# Shaping a nanobody interface against an anti-sigma F factor antagonist

A protein surface that mixes hydrocarbon with exposed backbone poses a double problem: a binder must cover the nonpolar side chains while supplying partners for the polar groups it takes away from water. The target here, the anti-sigma F factor antagonist of an Acholeplasmataceae bacterium, presents such a surface, made of helices and their adjoining loops. The binder is a nanobody (VHH) of 120 residues. Every structure and binding outcome described here is a computational prediction, not a measurement.

Target sequence: MTLKVEMFIKRHILYTRLMGELDQNSVENLRIRISELIDKYQIRHLVLNFEKLDFMDSSGVGFIIGRYKRIRQDNGEVILCSLNDNIRRIVMLSGLAKICVIKMDEDEVNKYLGVV

Starting nanobody: QVQLVESGGGMVQPGGSLRLSCAASGFTSNMILMSWVRRAPGKGPEWVSTIFLGGGYTSYADSVKGRFTISRDNAKNTLYLQMNSLKPEDTALYYCATLYYESKRVRIHWGQGTQVTVSS

Folding the sequences together gives this model.
Amino acid sequence: MTLKVEMFIKRHILYTRLMGELDQNSVENLRIRISELIDKYQIRHLVLNFEKLDFMDSSGVGFIIGRYKRIRQDNGEVILCSLNDNIRRIVMLSGLAKICVIKMDEDEVNKYLGVV
Amino acid sequence: QVQLVESGGGMVQPGGSLRLSCAASGFTSNMILMSWVRRAPGKGPEWVSTIFLGGGYTSYADSVKGRFTISRDNAKNTLYLQMNSLKPEDTALYYCATLYYESKRVRIHWGQGTQVTVSS
């Protein structure tokens, strides 16, 4: 209800564009859906696009950490992109920058991952 | 109305230990995380450690991992930093900080800081 997502896959990369709010009311359903796609399509890398995400609390941060742990099992990366001011503050003070790759936008993610 | 009050700083010899406390008040259900950040003489701020309030996950700067432990007492709404095996390089003013939502904006609130001095 408070979170809408747009998802697409290129090769073994799952792109998820987040719109609205990533909180305790939305993280469970998103985790389940992403886990299903990771397994079904053998996803190596997860891209999270924050351009239109208005809100993220500690549940949302925990979700990102959980996806990092899952993706690292297959030697993949979680890439965060298009951070707005609010999300940037959370990412920088939380220590997420130690474990996630940060890129300006999806174009820079594609360059980083070698996607044409 | 919101407050972060640090305590527990002091002078200690290398190899010693200190426990910092940060008492939080006026923050309700809108806090995201709490952190320790330090500022050494002549240097900019350096992130030390964070604890996430929703899941209890913790993270540490490489320079302190294995020596420092962040924790929180939910009943007392108090953040702790246990610092063991202290080095002269750990000398700094240590700040407690929190990120919280005010309306739709993420705000950061800082404590006043507590001084840690590690020297012979």

Residues are numbered sequentially along each chain, without an antibody numbering scheme. In the starting model, the nanobody's first binding loop, CDR1, meets target Asp57, Ile90, Leu93 and Ser94. CDR2 extends to the target helix bearing Ser58, Val61 and Ile65, while CDR3 reaches target Phe55 and Met56 and the helical stretch from Asn86 to Leu93.

Each variant is made from, and compared with, the best design so far, called the reference. The starting nanobody is the first reference.

## 1. p.Arg105Trp

The replacement p.Arg105Trp is likely, relative to the reference, neutral for binding the target. Binder Arg105, in CDR3, only grazes target Asn86, and tryptophan does the same. The large indole ring finds no additional surface to cover, and the reference is unchanged.

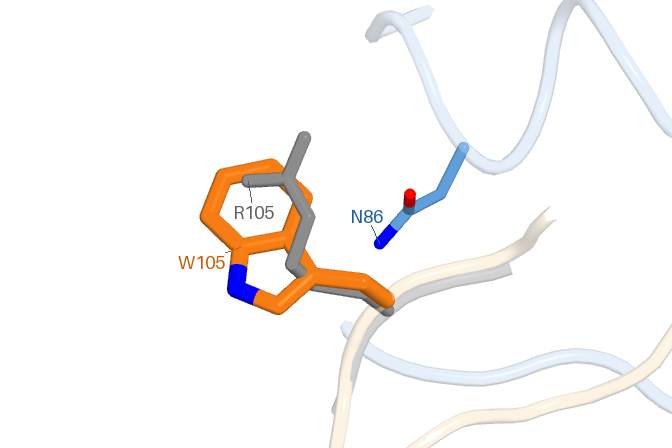
The binder replacement p.Arg105Trp, with the old side chain in gray, the new one in orange and target Asn86 in blue. These views use one predicted model apiece and draw its polar contacts as dashes; the text counts only contacts that most of the models share.

## 2. p.Thr50Asn

Predicted binding after p.Thr50Asn is weaker. Binder Thr50, in CDR2, hydrogen-bonds to the backbone of target Leu93 and rests against target Ser94. The asparagine variant yields no reliable model of the complex, so its contacts cannot be described. Asparagine carries its polar groups farther from the main chain and lacks a methyl group, which may make it a poor fit here. Thr50 stays.

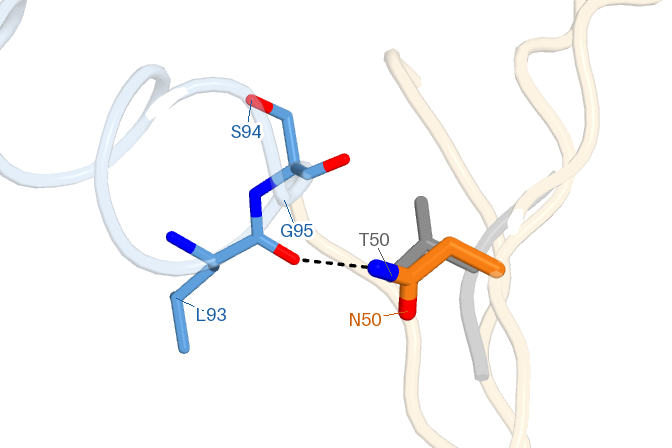
The binder replacement p.Thr50Asn beside target Leu93, Ser94 and Gly95.

## 3. p.Ser35Phe

Against the reference, p.Ser35Phe likely ties on binding. Binder Ser35, in CDR1, both touches target Leu93 and hydrogen-bonds to its backbone. Phenylalanine keeps the packing but cannot make the bond, and binder Leu33 loses its own contact with that leucine. The ring's nonpolar surface may roughly repay these losses. The reference keeps serine.

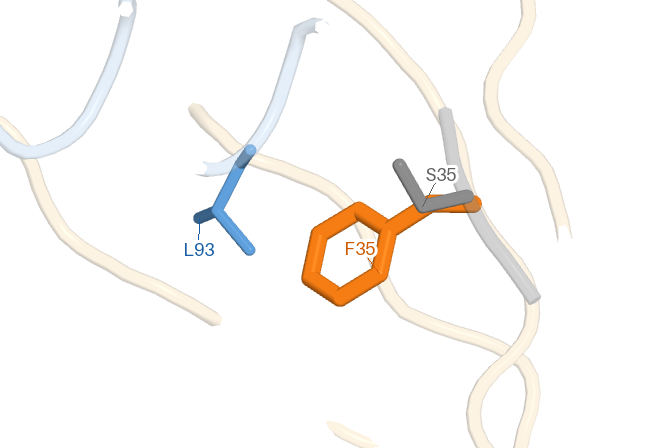
The binder replacement p.Ser35Phe beside target Leu93.

## 4. p.Phe52Leu

For p.Phe52Leu, the model predicts improved binding to the target. In CDR2, the phenylalanine lies against target Val61 and Ser94. Leucine keeps Val61 and exchanges Ser94 for target Ser58, about a helical turn from Val61. A smaller, branched hydrocarbon plausibly follows this helix surface better than a rigid ring does. The Leu52 variant becomes the reference.

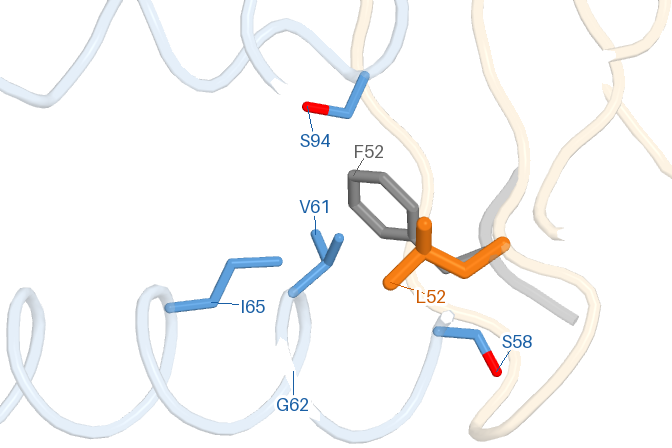
The binder replacement p.Phe52Leu with target Ser58, Val61, Gly62, Ile65 and Ser94.

## 5. p.Arg105Asn

Checked in silico, p.Arg105Asn looks like an even trade. Asparagine, like the arginine it replaces, makes only glancing contact with target Asn86. Neither length nor positive charge appears to count for much at this CDR3 position, and the replacement is not carried forward.

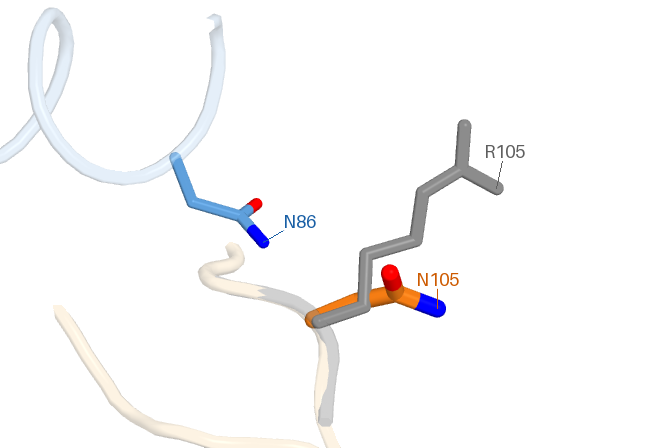
The binder replacement p.Arg105Asn near target Asn86.

## 6. p.Tyr101Phe

Relative to the reference, p.Tyr101Phe is predicted to be detrimental to binding. Binder Tyr101, in CDR3, packs against target Phe55 and Met56 and hydrogen-bonds to the Met56 backbone. Phenylalanine retains only the Phe55 contact.

Elsewhere, the backbone of binder Leu53 gains a hydrogen bond to target Ser58, and binder Lys104 forms a salt bridge with target Glu21, but these do not make up the difference. Since phenylalanine is tyrosine without its hydroxyl, that group probably fastens the ring to the target loop. Tyr101 is retained.

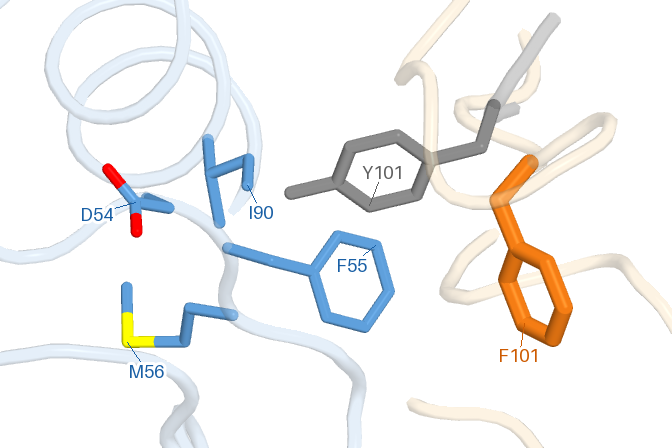
The binder replacement p.Tyr101Phe with target Asp54, Phe55, Met56 and Ile90.

## 7. p.Val106Ile

Binding after p.Val106Ile is computed to be weaker. At this CDR3 position, both residues pack against target Asn86, Arg89 and Ile90, and both use their backbone to hydrogen-bond to Asn86 and Arg89. The contacts therefore do not explain the result, although the extra carbon may crowd an already close fit. Valine stays.

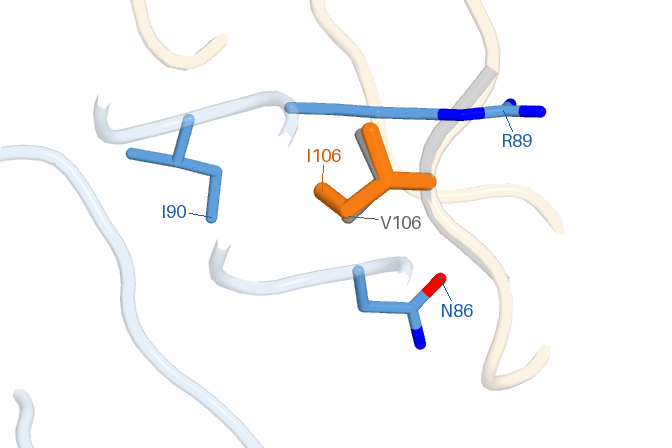
The binder replacement p.Val106Ile against target Asn86, Arg89 and Ile90.

## 8. p.Leu99Ala

Against the reference, p.Leu99Ala wins on predicted binding by a wide margin. Binder Leu99, in CDR3, presses on target Ile90 and Leu93, whereas alanine scarcely reaches Leu93. Other binder residues make new contacts, however: Trp47 with target Ser94, and Ala97 with target Leu93. Binder Arg105 also comes near target Arg89, a potentially repulsive pairing of positive charges.

A reasonable inference is that leucine acts as a wedge, and that shortening it lets the surrounding surface settle onto the helix. A side chain can make hydrophobic contacts and still be too large for its place. The new reference carries Leu52 and Ala99.

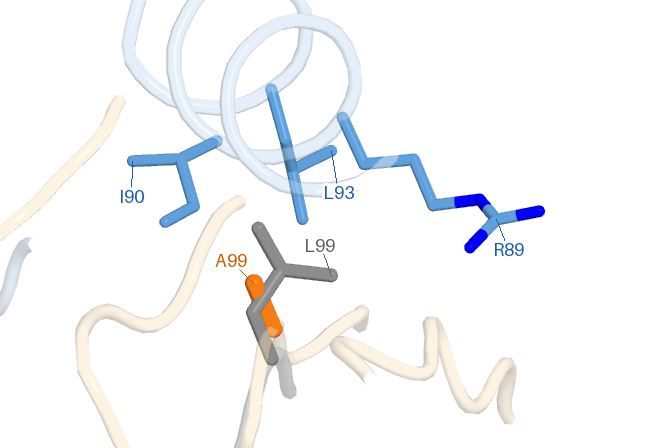
The binder replacement p.Leu99Ala with target Arg89, Ile90 and Leu93.

## 9. p.Tyr101Phe

For p.Tyr101Phe, now made alongside Ala99, the model predicts severely impaired binding. The ring still meets target Phe55, but the hydrogen bond to the target Met56 backbone disappears, as does the bond from the backbone of binder Gly54 to target Ser58. The salt bridge between binder Lys104 and target Glu21 appears again without rescuing the variant. The hydroxyl thus seems important in both backgrounds, and tyrosine is kept.

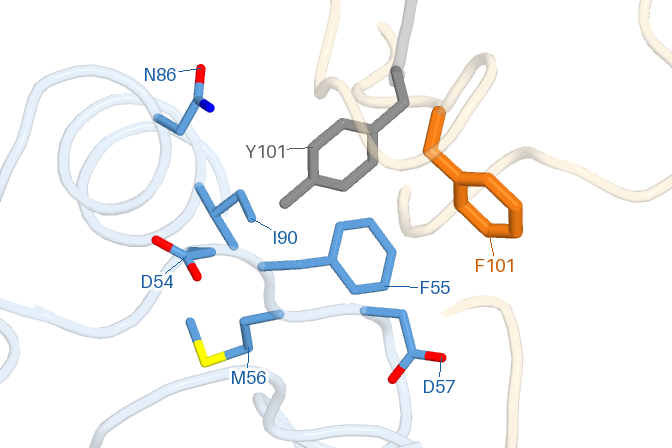
The binder replacement p.Tyr101Phe among target Asp54, Phe55, Met56, Asp57, Asn86 and Ile90.

## 10. p.Arg105Asn

Examined computationally in the present reference, p.Arg105Asn looks like a draw. It removes the positive charge close to target Arg89 and leaves a faint contact with target Asn86. Relieving a repulsion might be expected to help, but this one appears to cost little, perhaps because the arginines are flexible and screened by water. The reference stands.

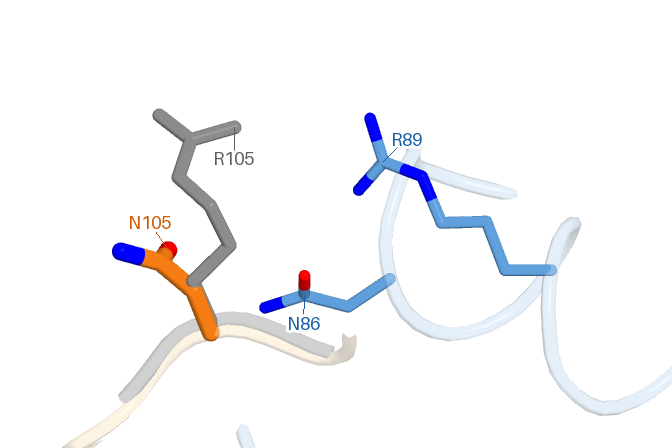
The binder replacement p.Arg105Asn near target Asn86 and Arg89.

## 11. p.Ser35Gly

The replacement p.Ser35Gly is expected to be detrimental to binding, relative to the reference. Glycine gives up both the serine's packing against target Leu93 and its hydrogen bond to that residue's backbone, and makes no lasting contact in return. Binder Trp47 also loses contact with target Ser94. Whereas phenylalanine offers packing in place of the hydrogen bond, glycine probably just leaves a gap. Ser35 remains.

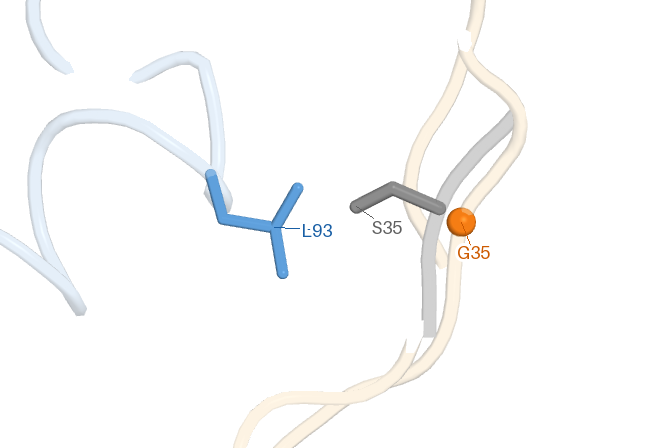
The binder replacement p.Ser35Gly beside target Leu93.

## 12. p.Leu33Phe

Against the reference, p.Leu33Phe likely loses on binding. Binder Leu33, in CDR1, covers target Leu93 and Ser94. Phenylalanine keeps both and adds target Ile90, while binder Tyr101 gains packing against target Met56 and binder Arg105 is no longer close to target Arg89.

Set against these apparent gains, the backbone of binder Gly54 loses its hydrogen bond to target Ser58. The larger ring may shift how the nanobody sits, adding local contact at the expense of the overall fit. Leucine is retained.

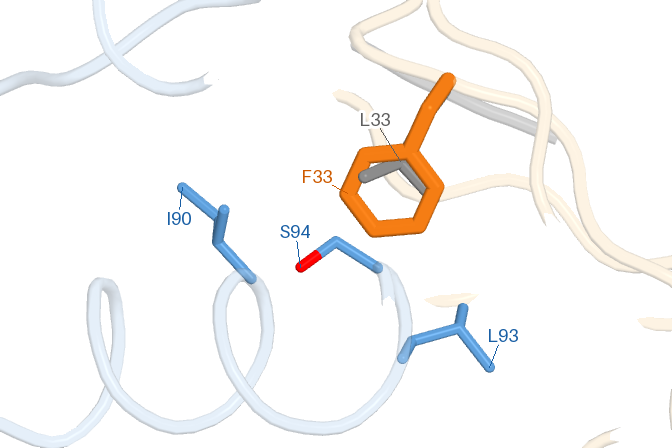
The binder replacement p.Leu33Phe against target Ile90, Leu93 and Ser94.

## 13. p.Ala99Phe

Modelling of p.Ala99Phe indicates greatly impaired binding to the target. Alanine only brushes target Leu93, and with phenylalanine the nanobody cannot be placed with confidence, so no new contacts can be assigned. The result agrees with the earlier comparison of leucine and alanine, suggesting that there is little room between this position and the target helix. Ala99 stays.

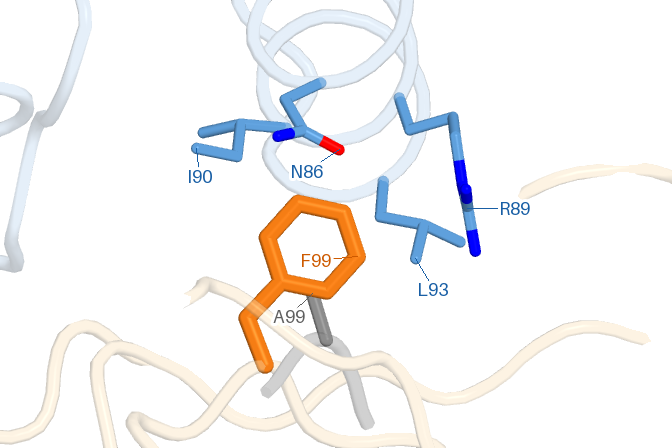
The binder replacement p.Ala99Phe with target Asn86, Arg89, Ile90 and Leu93.

## 14. p.Tyr57Met

Checked in silico, p.Tyr57Met looks like an upgrade. Binder Tyr57, in CDR2, leans on target Ile65. Methionine keeps that contact and also reaches target Gly62. A glycine leaves a shallow hollow on a helix, which a flexible thioether chain can follow, but the benefit could equally come from removing the bulky ring. Met57 joins Leu52 and Ala99 in the reference.

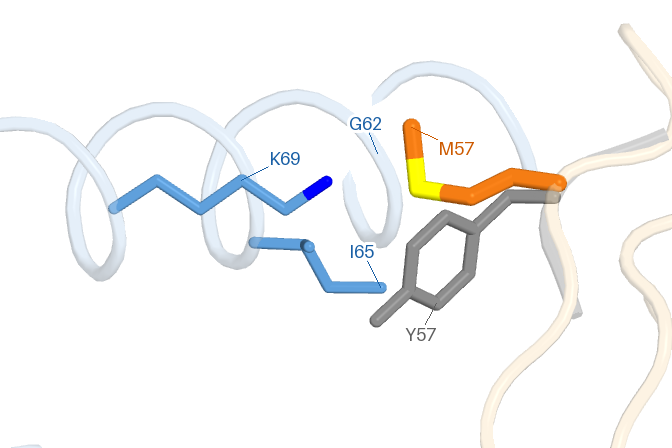
The binder replacement p.Tyr57Met with target Gly62, Ile65 and Lys69.

## 15. p.Thr98His

Relative to the reference, p.Thr98His is predicted to harm binding. Binder Thr98, in CDR3, has only marginal contact with target Leu93, and histidine has no persistent target contact. The other changes lie farther away: binder Ile32 loses its packing against target Ser58, and binder Thr50 loses a hydrogen bond to the target Ser94 backbone while binder Ser59 gains one. Histidine may therefore act indirectly, by altering how the loops are supported. Threonine is kept.

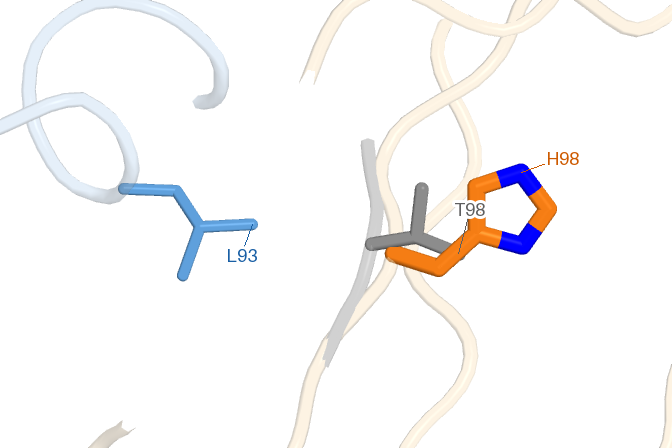
The binder replacement p.Thr98His near target Leu93.

## 16. p.Arg105Ser

Predicted binding after p.Arg105Ser is about the same. Serine takes away the like charge near target Arg89 and lightly touches target Asn86. As with asparagine, a neutral polar residue brings no evident advantage, so the reference keeps arginine.

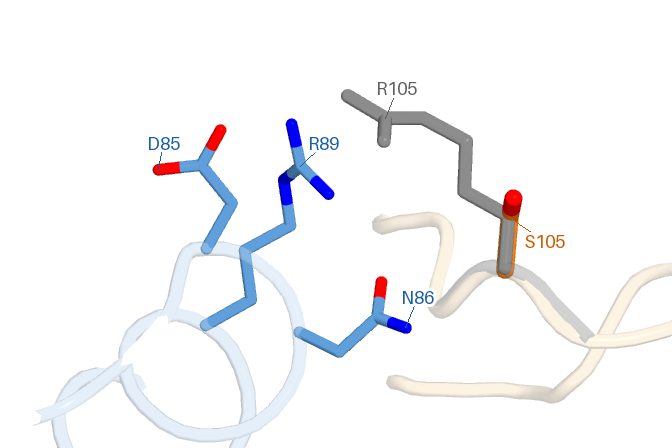
The binder replacement p.Arg105Ser near target Asp85, Asn86 and Arg89.

## 17. p.Met57Thr

Against the reference, p.Met57Thr is expected to tie on binding. Methionine lies against target Gly62 and Ile65, whereas threonine only skims Ile65. If the Gly62 contact explained methionine's advantage over tyrosine, losing it should carry a cost. The tie suggests instead that the main benefit comes from removing the tyrosine. Met57 remains in the reference.

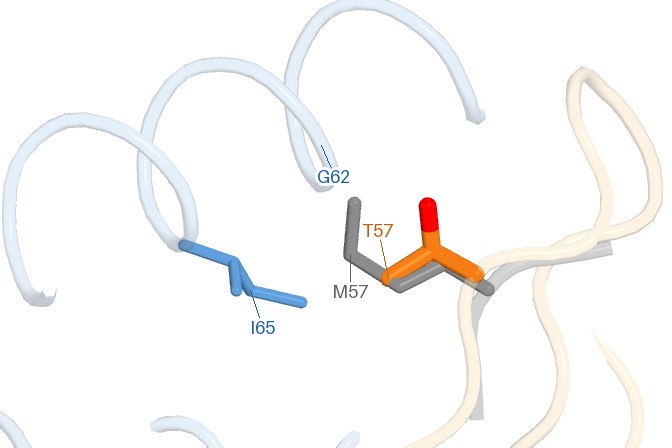
The binder replacement p.Met57Thr beside target Gly62 and Ile65.

## 18. p.Leu52Asn

For p.Leu52Asn, the model predicts impaired binding. Both side chains touch target Val61, and asparagine adds a hydrogen bond to the target Ser58 backbone. However, binder Trp47, in the framework, loses its bond to the target Leu93 backbone. Asparagine resembles leucine in shape, but stripping water from an amide to set it against valine probably costs more than the new bond returns. Leu52 stays.

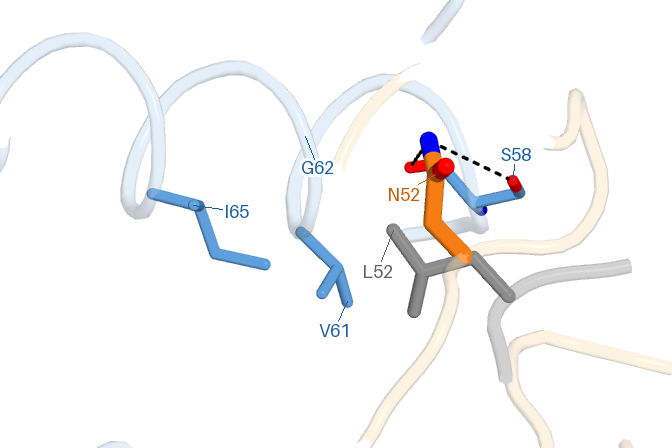
The binder replacement p.Leu52Asn with target Ser58, Val61, Gly62 and Ile65.

## 19. p.Arg105His

Assessed in silico, p.Arg105His appears to make no real difference. Arginine's close approach to target Arg89 gives way to a slight contact between histidine and target Asn86. Together with the tryptophan, asparagine and serine variants, this suggests that the side chain is peripheral to the interface. The reference is unchanged.

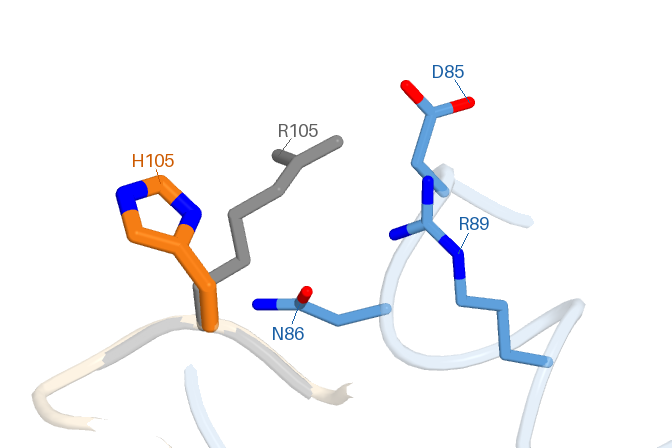
The binder replacement p.Arg105His near target Asp85, Asn86 and Arg89.

## The resulting design

The best design of the series is p.Phe52Leu/p.Tyr57Met/p.Leu99Ala. It is predicted to bind far better than the starting nanobody, and its interface is modelled with confidence.

Final nanobody: QVQLVESGGGMVQPGGSLRLSCAASGFTSNMILMSWVRRAPGKGPEWVSTILLGGGMTSYADSVKGRFTISRDNAKNTLYLQMNSLKPEDTALYYCATAYYESKRVRIHWGQGTQVTVSS

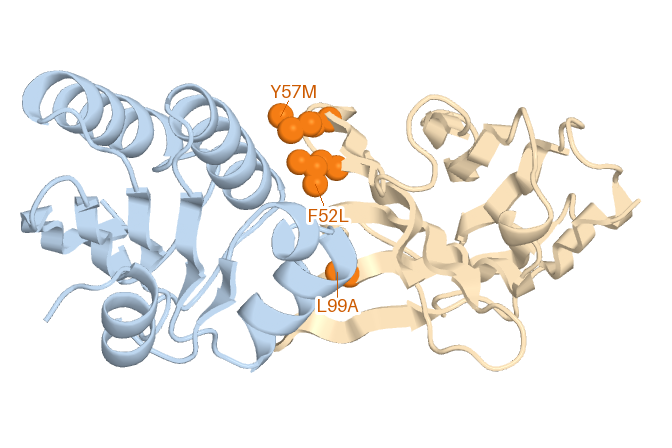
The whole final complex, with the target in pale blue, the binder in pale orange and the side chains of p.Phe52Leu/p.Tyr57Met/p.Leu99Ala as orange spheres.

## What this target wants from a binder

The predictions favor a close fit around target Ile90, Leu93 and Ser94, with hydrogen bonds to the exposed backbone. Binder Ser35, Trp47 and Thr50 supply those bonds, while binder Ile32, Leu33, Ala97, Val106 and Ile108 provide nonpolar cover. At the target's Phe55 and Met56 loop, the predictions favor binder Tyr101, which combines a ring for packing with a hydroxyl for the backbone.

They also favor restraint in size. Binder position 99 does best with alanine, position 52 with aliphatic leucine in preference to a ring or an amide, and position 57 with methionine in place of tyrosine, although threonine serves about as well as methionine. Binder position 105 tolerates every residue tried and gains from none.

In the binder, the models advise against added bulk at positions 33, 98, 99 and 106, glycine at 35, asparagine at 50 or 52, and loss of the Tyr101 hydroxyl. A new contact alone is a poor guide to predicted binding on this surface, so each replacement is best judged by its effect on the whole interface.